# Editing a nanobody against a Stenotrophomonas fimbrial protein

Our target was a fimbrial protein from Stenotrophomonas, possibly just one domain of it: MNTLLKKAALVAALATASLSAHAAEVDISVWADVDPTLSLMKADGTALDDSVKLSHDAATGLLIPWSVPVRIHSNDTDKDIEVRLGFDPTLQRDTGGGTPIPLAVSLNGQALTTTARTYDASAIFDGALPGRSIPMDLRIAQGNSTAIADAGKYNGIVRVVMLQAP

Our starting binder was this 117-residue nanobody: QVQLVESGGGLVQSGDSLRLSCTASGRSISSYEMGWYRQAPGKRRELVADISTIDFPNYADSVKGRFTISRDNTKDTVYLQMNSLKPEDTAVYYCNAHRGDDGENYWGKGTQVTVSS

Predicted starting complex, target first:
């Protein structure tokens, strides 16, 4: 029996944040490749936004964490899903210079890295909606505690890759 | 517009528990990520805990296992249960409502928590 193992990459939304005197509006792209065996959608059934703005908080000097509920759609809900980042995500200042801002990404409370993490089919596919997982929190936060010093517009990509396990 | 009012702060002793409440008016909080931040004298404001629109909580490392965030959308209220309080938890605690889709971001005026040794 041929197991159709499909690679899906999520389209990262480009985020821009409007900030005060020394802050930046930042967009984070959430990105997916269209794979007829797997997709990631907002929990309300709509597509992920092409870009997401992260708000900067002057009092913390950091980005405010952002989250959205999502569901994995799968053509075979008996298969575990392997999820990883395509690369370590950062925000970079459009005009150059400055220090790149690392991002931390989690799905359903589990940190995502470039090493695949397995989501057990029995844990995420409860049968309530055919072909769809439970709602899971997709969270993007600043990956360090370093206050953002350089004003400007920052952009980057969060790429989430999903594969059905054999 | 969303207005946030914190309550439940006060003076307590090390090891005590305290429960903070933040009540919103103007709109339902059901579509907002809610959070608690704190600012100690001479320090930047820091995230303590937040909770997603599907009730998924996140905590700063310094408070994991001691603090619990929860929300009740029917009362438009978010809570912070603080157990095993330490003097380093002394700060003004601020409620936050954030929605990244439209950039909405609201802050309360804060409530003082003081933990004596």

Let me show you the site, numbering each chain sequentially rather than by an antibody scheme. The target offered strand residues W66, S67, P69, M136, D137 and R139, along with loop residues such as D57, A59, T60, I64 and P65. The nanobody's CDR1 lay against W66 and S67, its CDR2 covered P69 and the stretch from P135 to R139, and its CDR3 reached I64. Its framework met the loop carrying D57, A59 and T60.

Every structure and outcome you will hear about was computed, and none was confirmed by experiment. A script made each candidate by editing the best design so far, which I'll call the baseline.

## 1. E33→L

We began in CDR1 with E33→L, which was predicted to strengthen binding. The glutamate had rested against the target's W66 and S67, hydrogen-bonding to S67, including its backbone. Leucine gave that up and settled against the target's P65, while the binder's S52 lost a hydrogen bond to the target's D137.

Why would fewer hydrogen bonds be acceptable? Taking a carboxylate out of water is costly, and this patch of proline and tryptophan probably suited a hydrocarbon better. The binder's D101 also moved away from the target's like-charged D49. This candidate became the baseline.

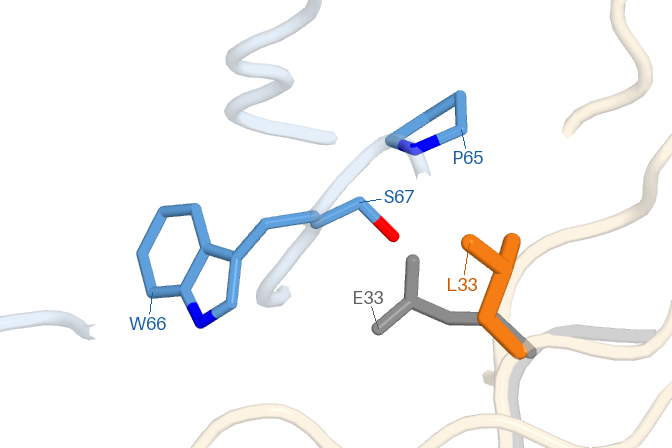
E33→L beside the target's P65, W66 and S67, with the old side chain in gray, the new one in orange and target residues in blue. Here and below, any dashes link polar atoms that lie close in one sampled model; the text counts only contacts that most of the models share.

## 2. F56→L

F56→L, in CDR2, was expected to leave binding about the same. Phenylalanine had touched the target's N108, G109 and D137, and leucine kept N108 and D137. Nearby, the binder's S52 came against D137, while its D101 drifted back toward the target's D49. The aromatic ring seemed dispensable, but with nothing gained overall, the baseline kept F56.

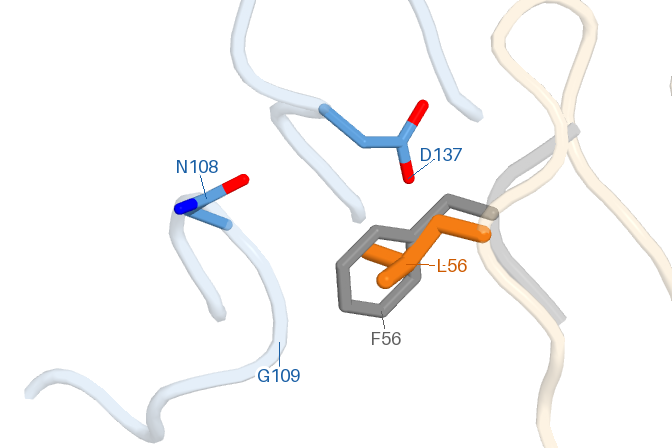
F56→L with the target's N108, G109 and D137.

## 3. S52→K

Another CDR2 edit, S52→K, was computed to be highly unfavorable. Serine had only grazed the target's S67 and D137. You might imagine lysine pairing with that aspartate, but the variant could not be placed on the target with confidence, so I have no new contacts to describe. Perhaps a long, charged side chain had too little room. S52 stayed.

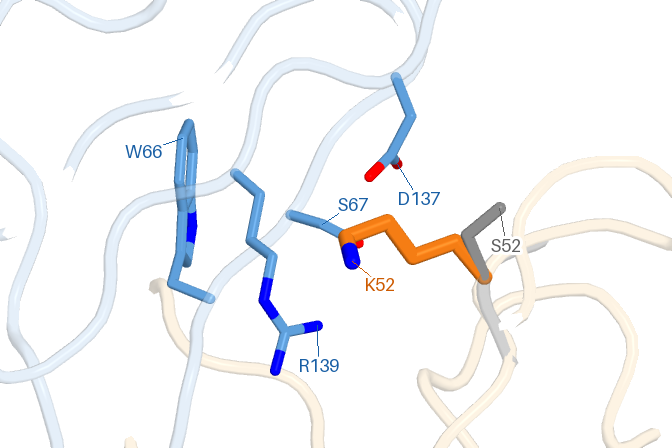
S52→K, laid onto the earlier design's pose, with the target's W66, S67, D137 and R139.

## 4. N58→T/H98→N

The candidate carrying N58→T/H98→N was expected to be a stronger binder. In CDR2, asparagine had leaned on the target's R139, and threonine kept that contact while adding a hydrogen bond. In CDR3, histidine had lain against the target's I64, and asparagine did likewise while hydrogen-bonding to the backbone of P65. In the framework, R45 regained a salt bridge it had made with the target's D57 in the starting design, and W107 came against D57 too.

Compact polar side chains plausibly fitted these partners well, though we could not divide the credit between the edits. Both went into the new baseline.

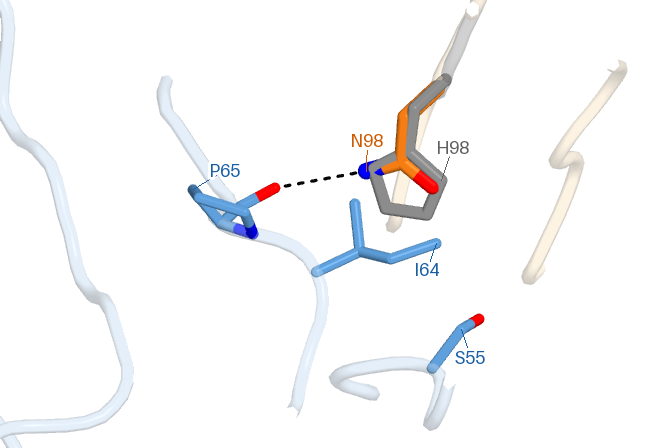
H98→N with the target's S55, I64 and P65.

## 5. T53→V/G100→R

T53→V/G100→R was predicted to weaken binding. In CDR2, valine made fuller contact with the target's P69 than threonine had. In CDR3, glycine had scarcely reached the target's K53 and W66, whereas arginine lay against W66 and V68 and formed a salt bridge with D49.

That arginine also approached the target's positively charged K42. Repulsion or the loss of glycine's flexibility may have outweighed the new contacts, but neither edit was tested alone. The baseline stood.

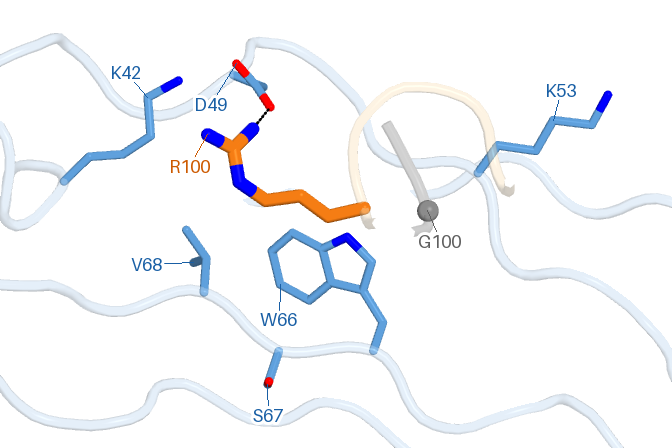
G100→R with the target's K42, D49, K53, W66, S67 and V68.

## 6. L33→M/D50→N

Next came L33→M/D50→N, a pair expected to hurt. Methionine met the target's P65 much as leucine had. In CDR2, the aspartate's salt bridge with the target's R139 became a neutral hydrogen bond from asparagine. The binder's N98 also lost its hydrogen bond to the P65 backbone. Giving up the charge pair was a reasonable suspect, although methionine could have contributed. Neither edit was kept.

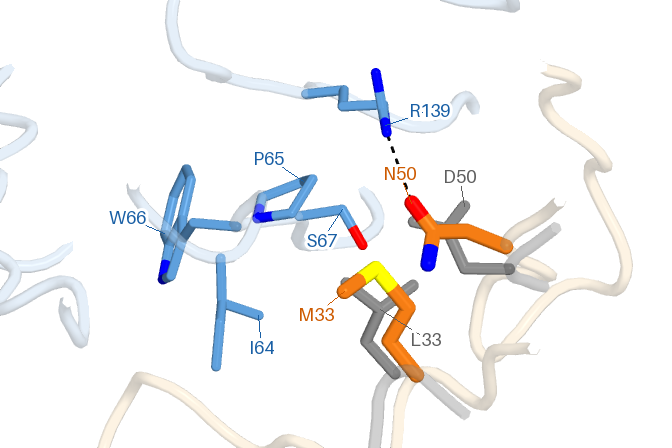
L33→M/D50→N with the target's I64, P65, W66, S67 and R139.

## 7. N96→M/G100→E

With N96→M/G100→E, both in CDR3, we had a candidate expected to be a much weaker binder. Position 96 only brushed the target's I64, before and after. Glutamate at 100 reached much further than glycine, touching the target's V52 and W66 and hydrogen-bonding to W66 and the K53 backbone.

However, it brought a negative charge near the target's D49. The binder's R45 also lost its salt bridge with D57, and its N98 lost the hydrogen bond to P65. The loop may have gained local contacts while unsettling the wider interface, though we could not assign that to one edit. Both were dropped.

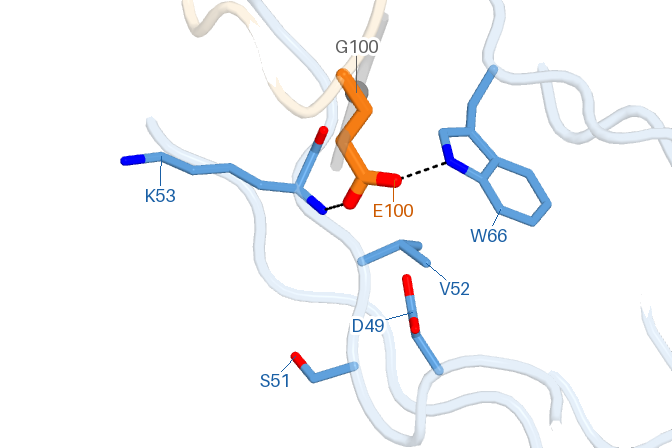
G100→E with the target's D49, S51, V52, K53 and W66.

## 8. I54→R

Back in CDR2, I54→R was predicted to weaken binding sharply. Isoleucine had nestled among the target's P69, P135, M136 and D137. Arginine lost M136 and formed no salt bridge with D137, despite touching it. I would infer that this largely nonpolar patch poorly accommodated an unpaired charge. I54 remained.

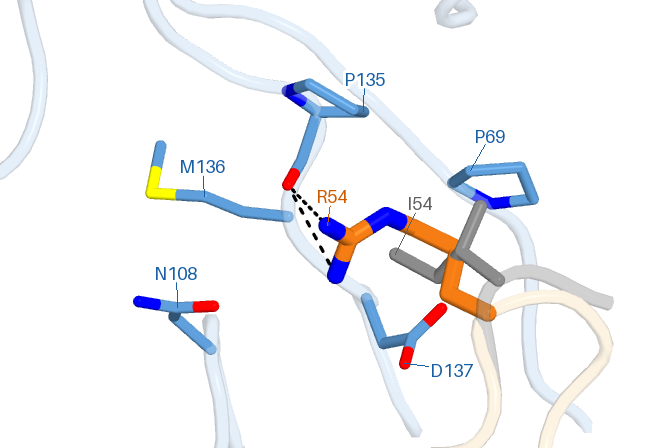
I54→R with the target's P69, N108, P135, M136 and D137.

## 9. N105→S

The CDR3 edit N105→S was computed to be roughly neutral. Asparagine had skimmed the target's I64, and serine made similarly faint contact with S55 and I64. Exchanging small polar residues at the fringe of the interface apparently mattered little, and the baseline was unchanged.

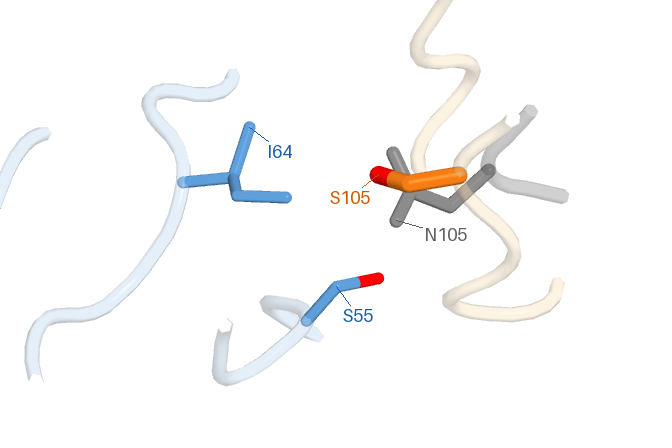
N105→S with the target's S55 and I64.

## 10. L33→K

Returning to CDR1, L33→K was expected to hurt badly. Leucine had sat against the target's P65, while the lysine variant yielded no reliable bound arrangement. Together with the original glutamate, this suggested that the position disfavored charge of either sign. We kept leucine.

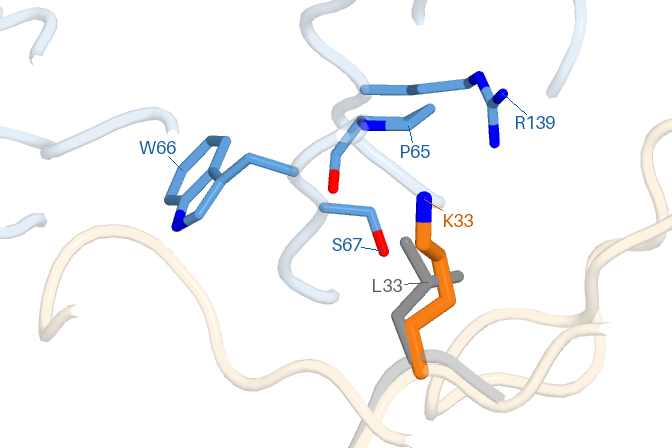
L33→K, laid onto the earlier design's pose, with the target's P65, W66, S67 and R139.

## 11. L33→V

At the same position, L33→V was computed to be unfavorable. Valine lost leucine's contact with the target's P65 and only just reached S67. Being nonpolar was apparently insufficient, since the side chain also seemed to need leucine's reach. L33 stayed.

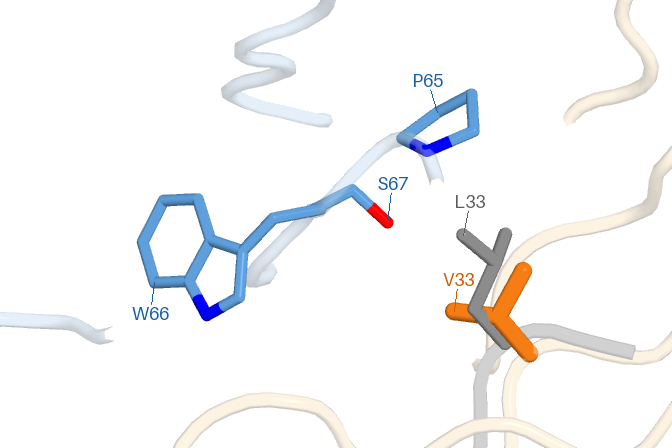
L33→V with the target's P65, W66 and S67.

## 12. N105→W

N105→W gave a candidate expected to be a weaker binder. Tryptophan turned asparagine's light touch on the target's I64 into a substantial contact, so the contacts alone did not explain the outcome. Since serine had been tolerated, bulk may have been the difficulty. The baseline retained N105.

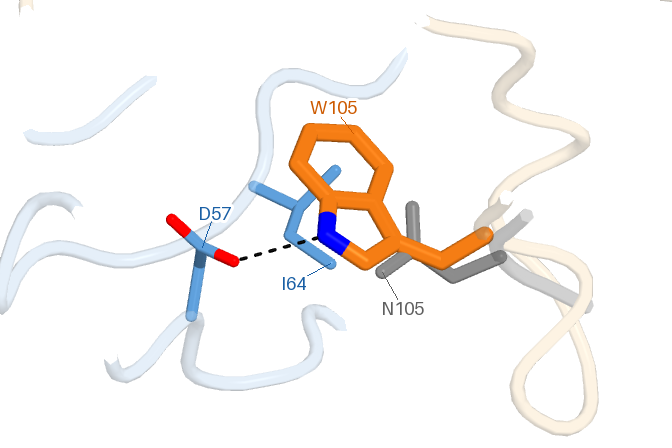
N105→W with the target's D57 and I64.

## 13. I54→V/N98→F

Together, I54→V/N98→F were computed to be strongly unfavorable. The shorter valine kept the target's P69 and D137 but no longer reached P135 or M136. Phenylalanine spread across the target's S55, I64 and W66, but its ring could not reproduce asparagine's hydrogen bond to P65. The binder's R45 also lost its salt bridge with D57. Underfilling one spot and crowding another were both possible explanations, and neither edit went forward.

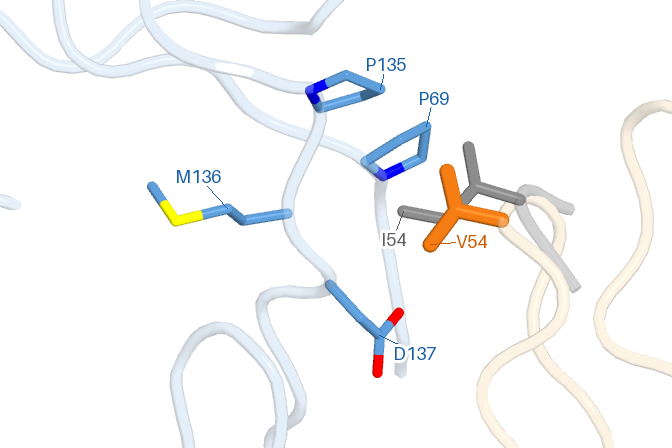
I54→V with the target's P69, P135, M136 and D137.

## 14. N98→W

On its own, N98→W was predicted to weaken binding greatly. Like asparagine, tryptophan touched the target's I64 and hydrogen-bonded to the P65 backbone, and it added contact with S55. The binder's D101 even gained a salt bridge with the target's K42.

Yet the bridge from the binder's R45 to D57 disappeared, as it had in the phenylalanine candidate. So the P65 hydrogen bond was not enough, and a large ring here may have shifted how the nanobody sat. N98 was retained.

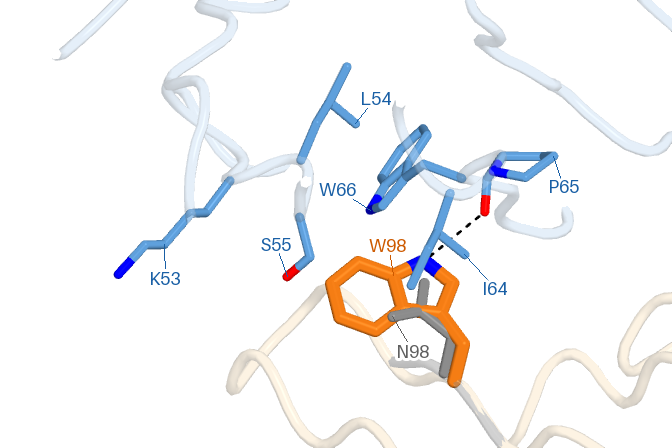
N98→W with the target's K53, L54, S55, I64, P65 and W66.

## 15. T53→E

In CDR2, T53→E was expected to help. Threonine had hardly met the target's P69, whereas glutamate lay against it, and the binder's L33 gained contact with the target's W66.

No salt bridge appeared. Glutamate's carbon chain may have covered the proline while leaving its charge in water. Valine had also reached P69, but its pairing with G100→R prevented a clean comparison. This candidate became the baseline.

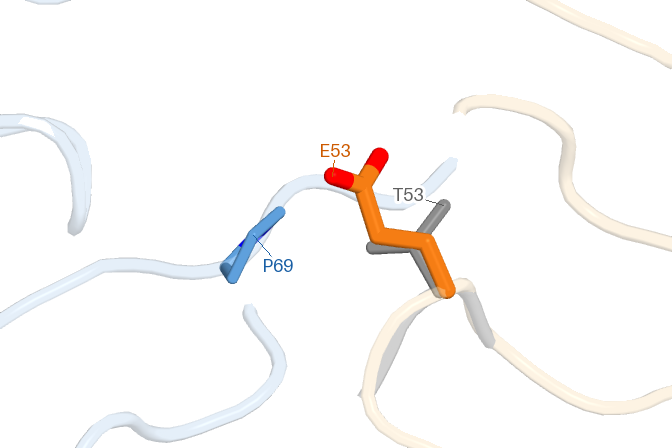
T53→E with the target's P69.

## The resulting design

The best design overall carried E33→L/T53→E/N58→T/H98→N: QVQLVESGGGLVQSGDSLRLSCTASGRSISSYLMGWYRQAPGKRRELVADISEIDFPTYADSVKGRFTISRDNTKDTVYLQMNSLKPEDTAVYYCNANRGDDGENYWGKGTQVTVSS

It was expected to be a much stronger binder than the starting nanobody, and its interface was modelled with confidence.

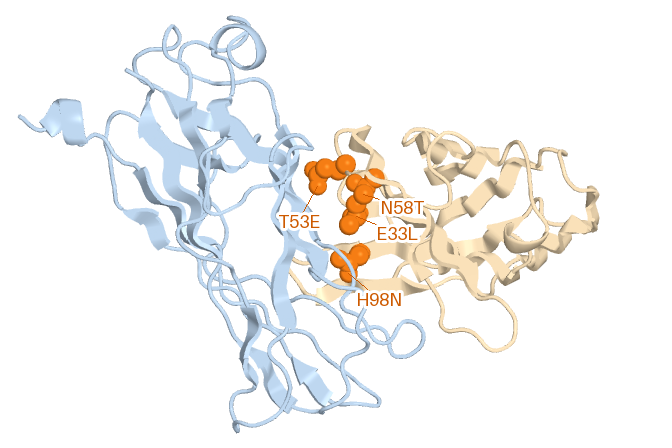
The whole final complex, with the target in pale blue, the binder in pale orange and side chains that differ from the start as orange spheres.

## What this target asked of a binder

Let me leave you with what the predictions favored. They favored nonpolar side chains of the right reach at two binder positions: leucine at 33 against the target's P65 and W66, and isoleucine at 54 among P69, P135, M136 and D137. Beside these, glutamate at 53 covered P69, while position 56 accepted phenylalanine or leucine.

The favored design also had a compact asparagine at 98, bonded to the target's P65 backbone, and threonine at 58 against R139, although its hydrogen bond was absent from the final model. Salt bridges joined the binder's D50 to R139 and its R45 to D57. The framework's Y37, R44 and W107 added contact around the target's D57, T60 and I64, though no framework position was edited.

The predictions argued against charge at binder position 33, lysine at 52, arginine at 54, a shorter side chain at 33 and large rings at 98 or 105. More tentatively, because those edits came in pairs, they favored keeping D50 charged and G100 as glycine. Several candidates gained contacts and were still predicted to bind more weakly, so the favored side chains were those that fitted their own spot while preserving the rest of the interface.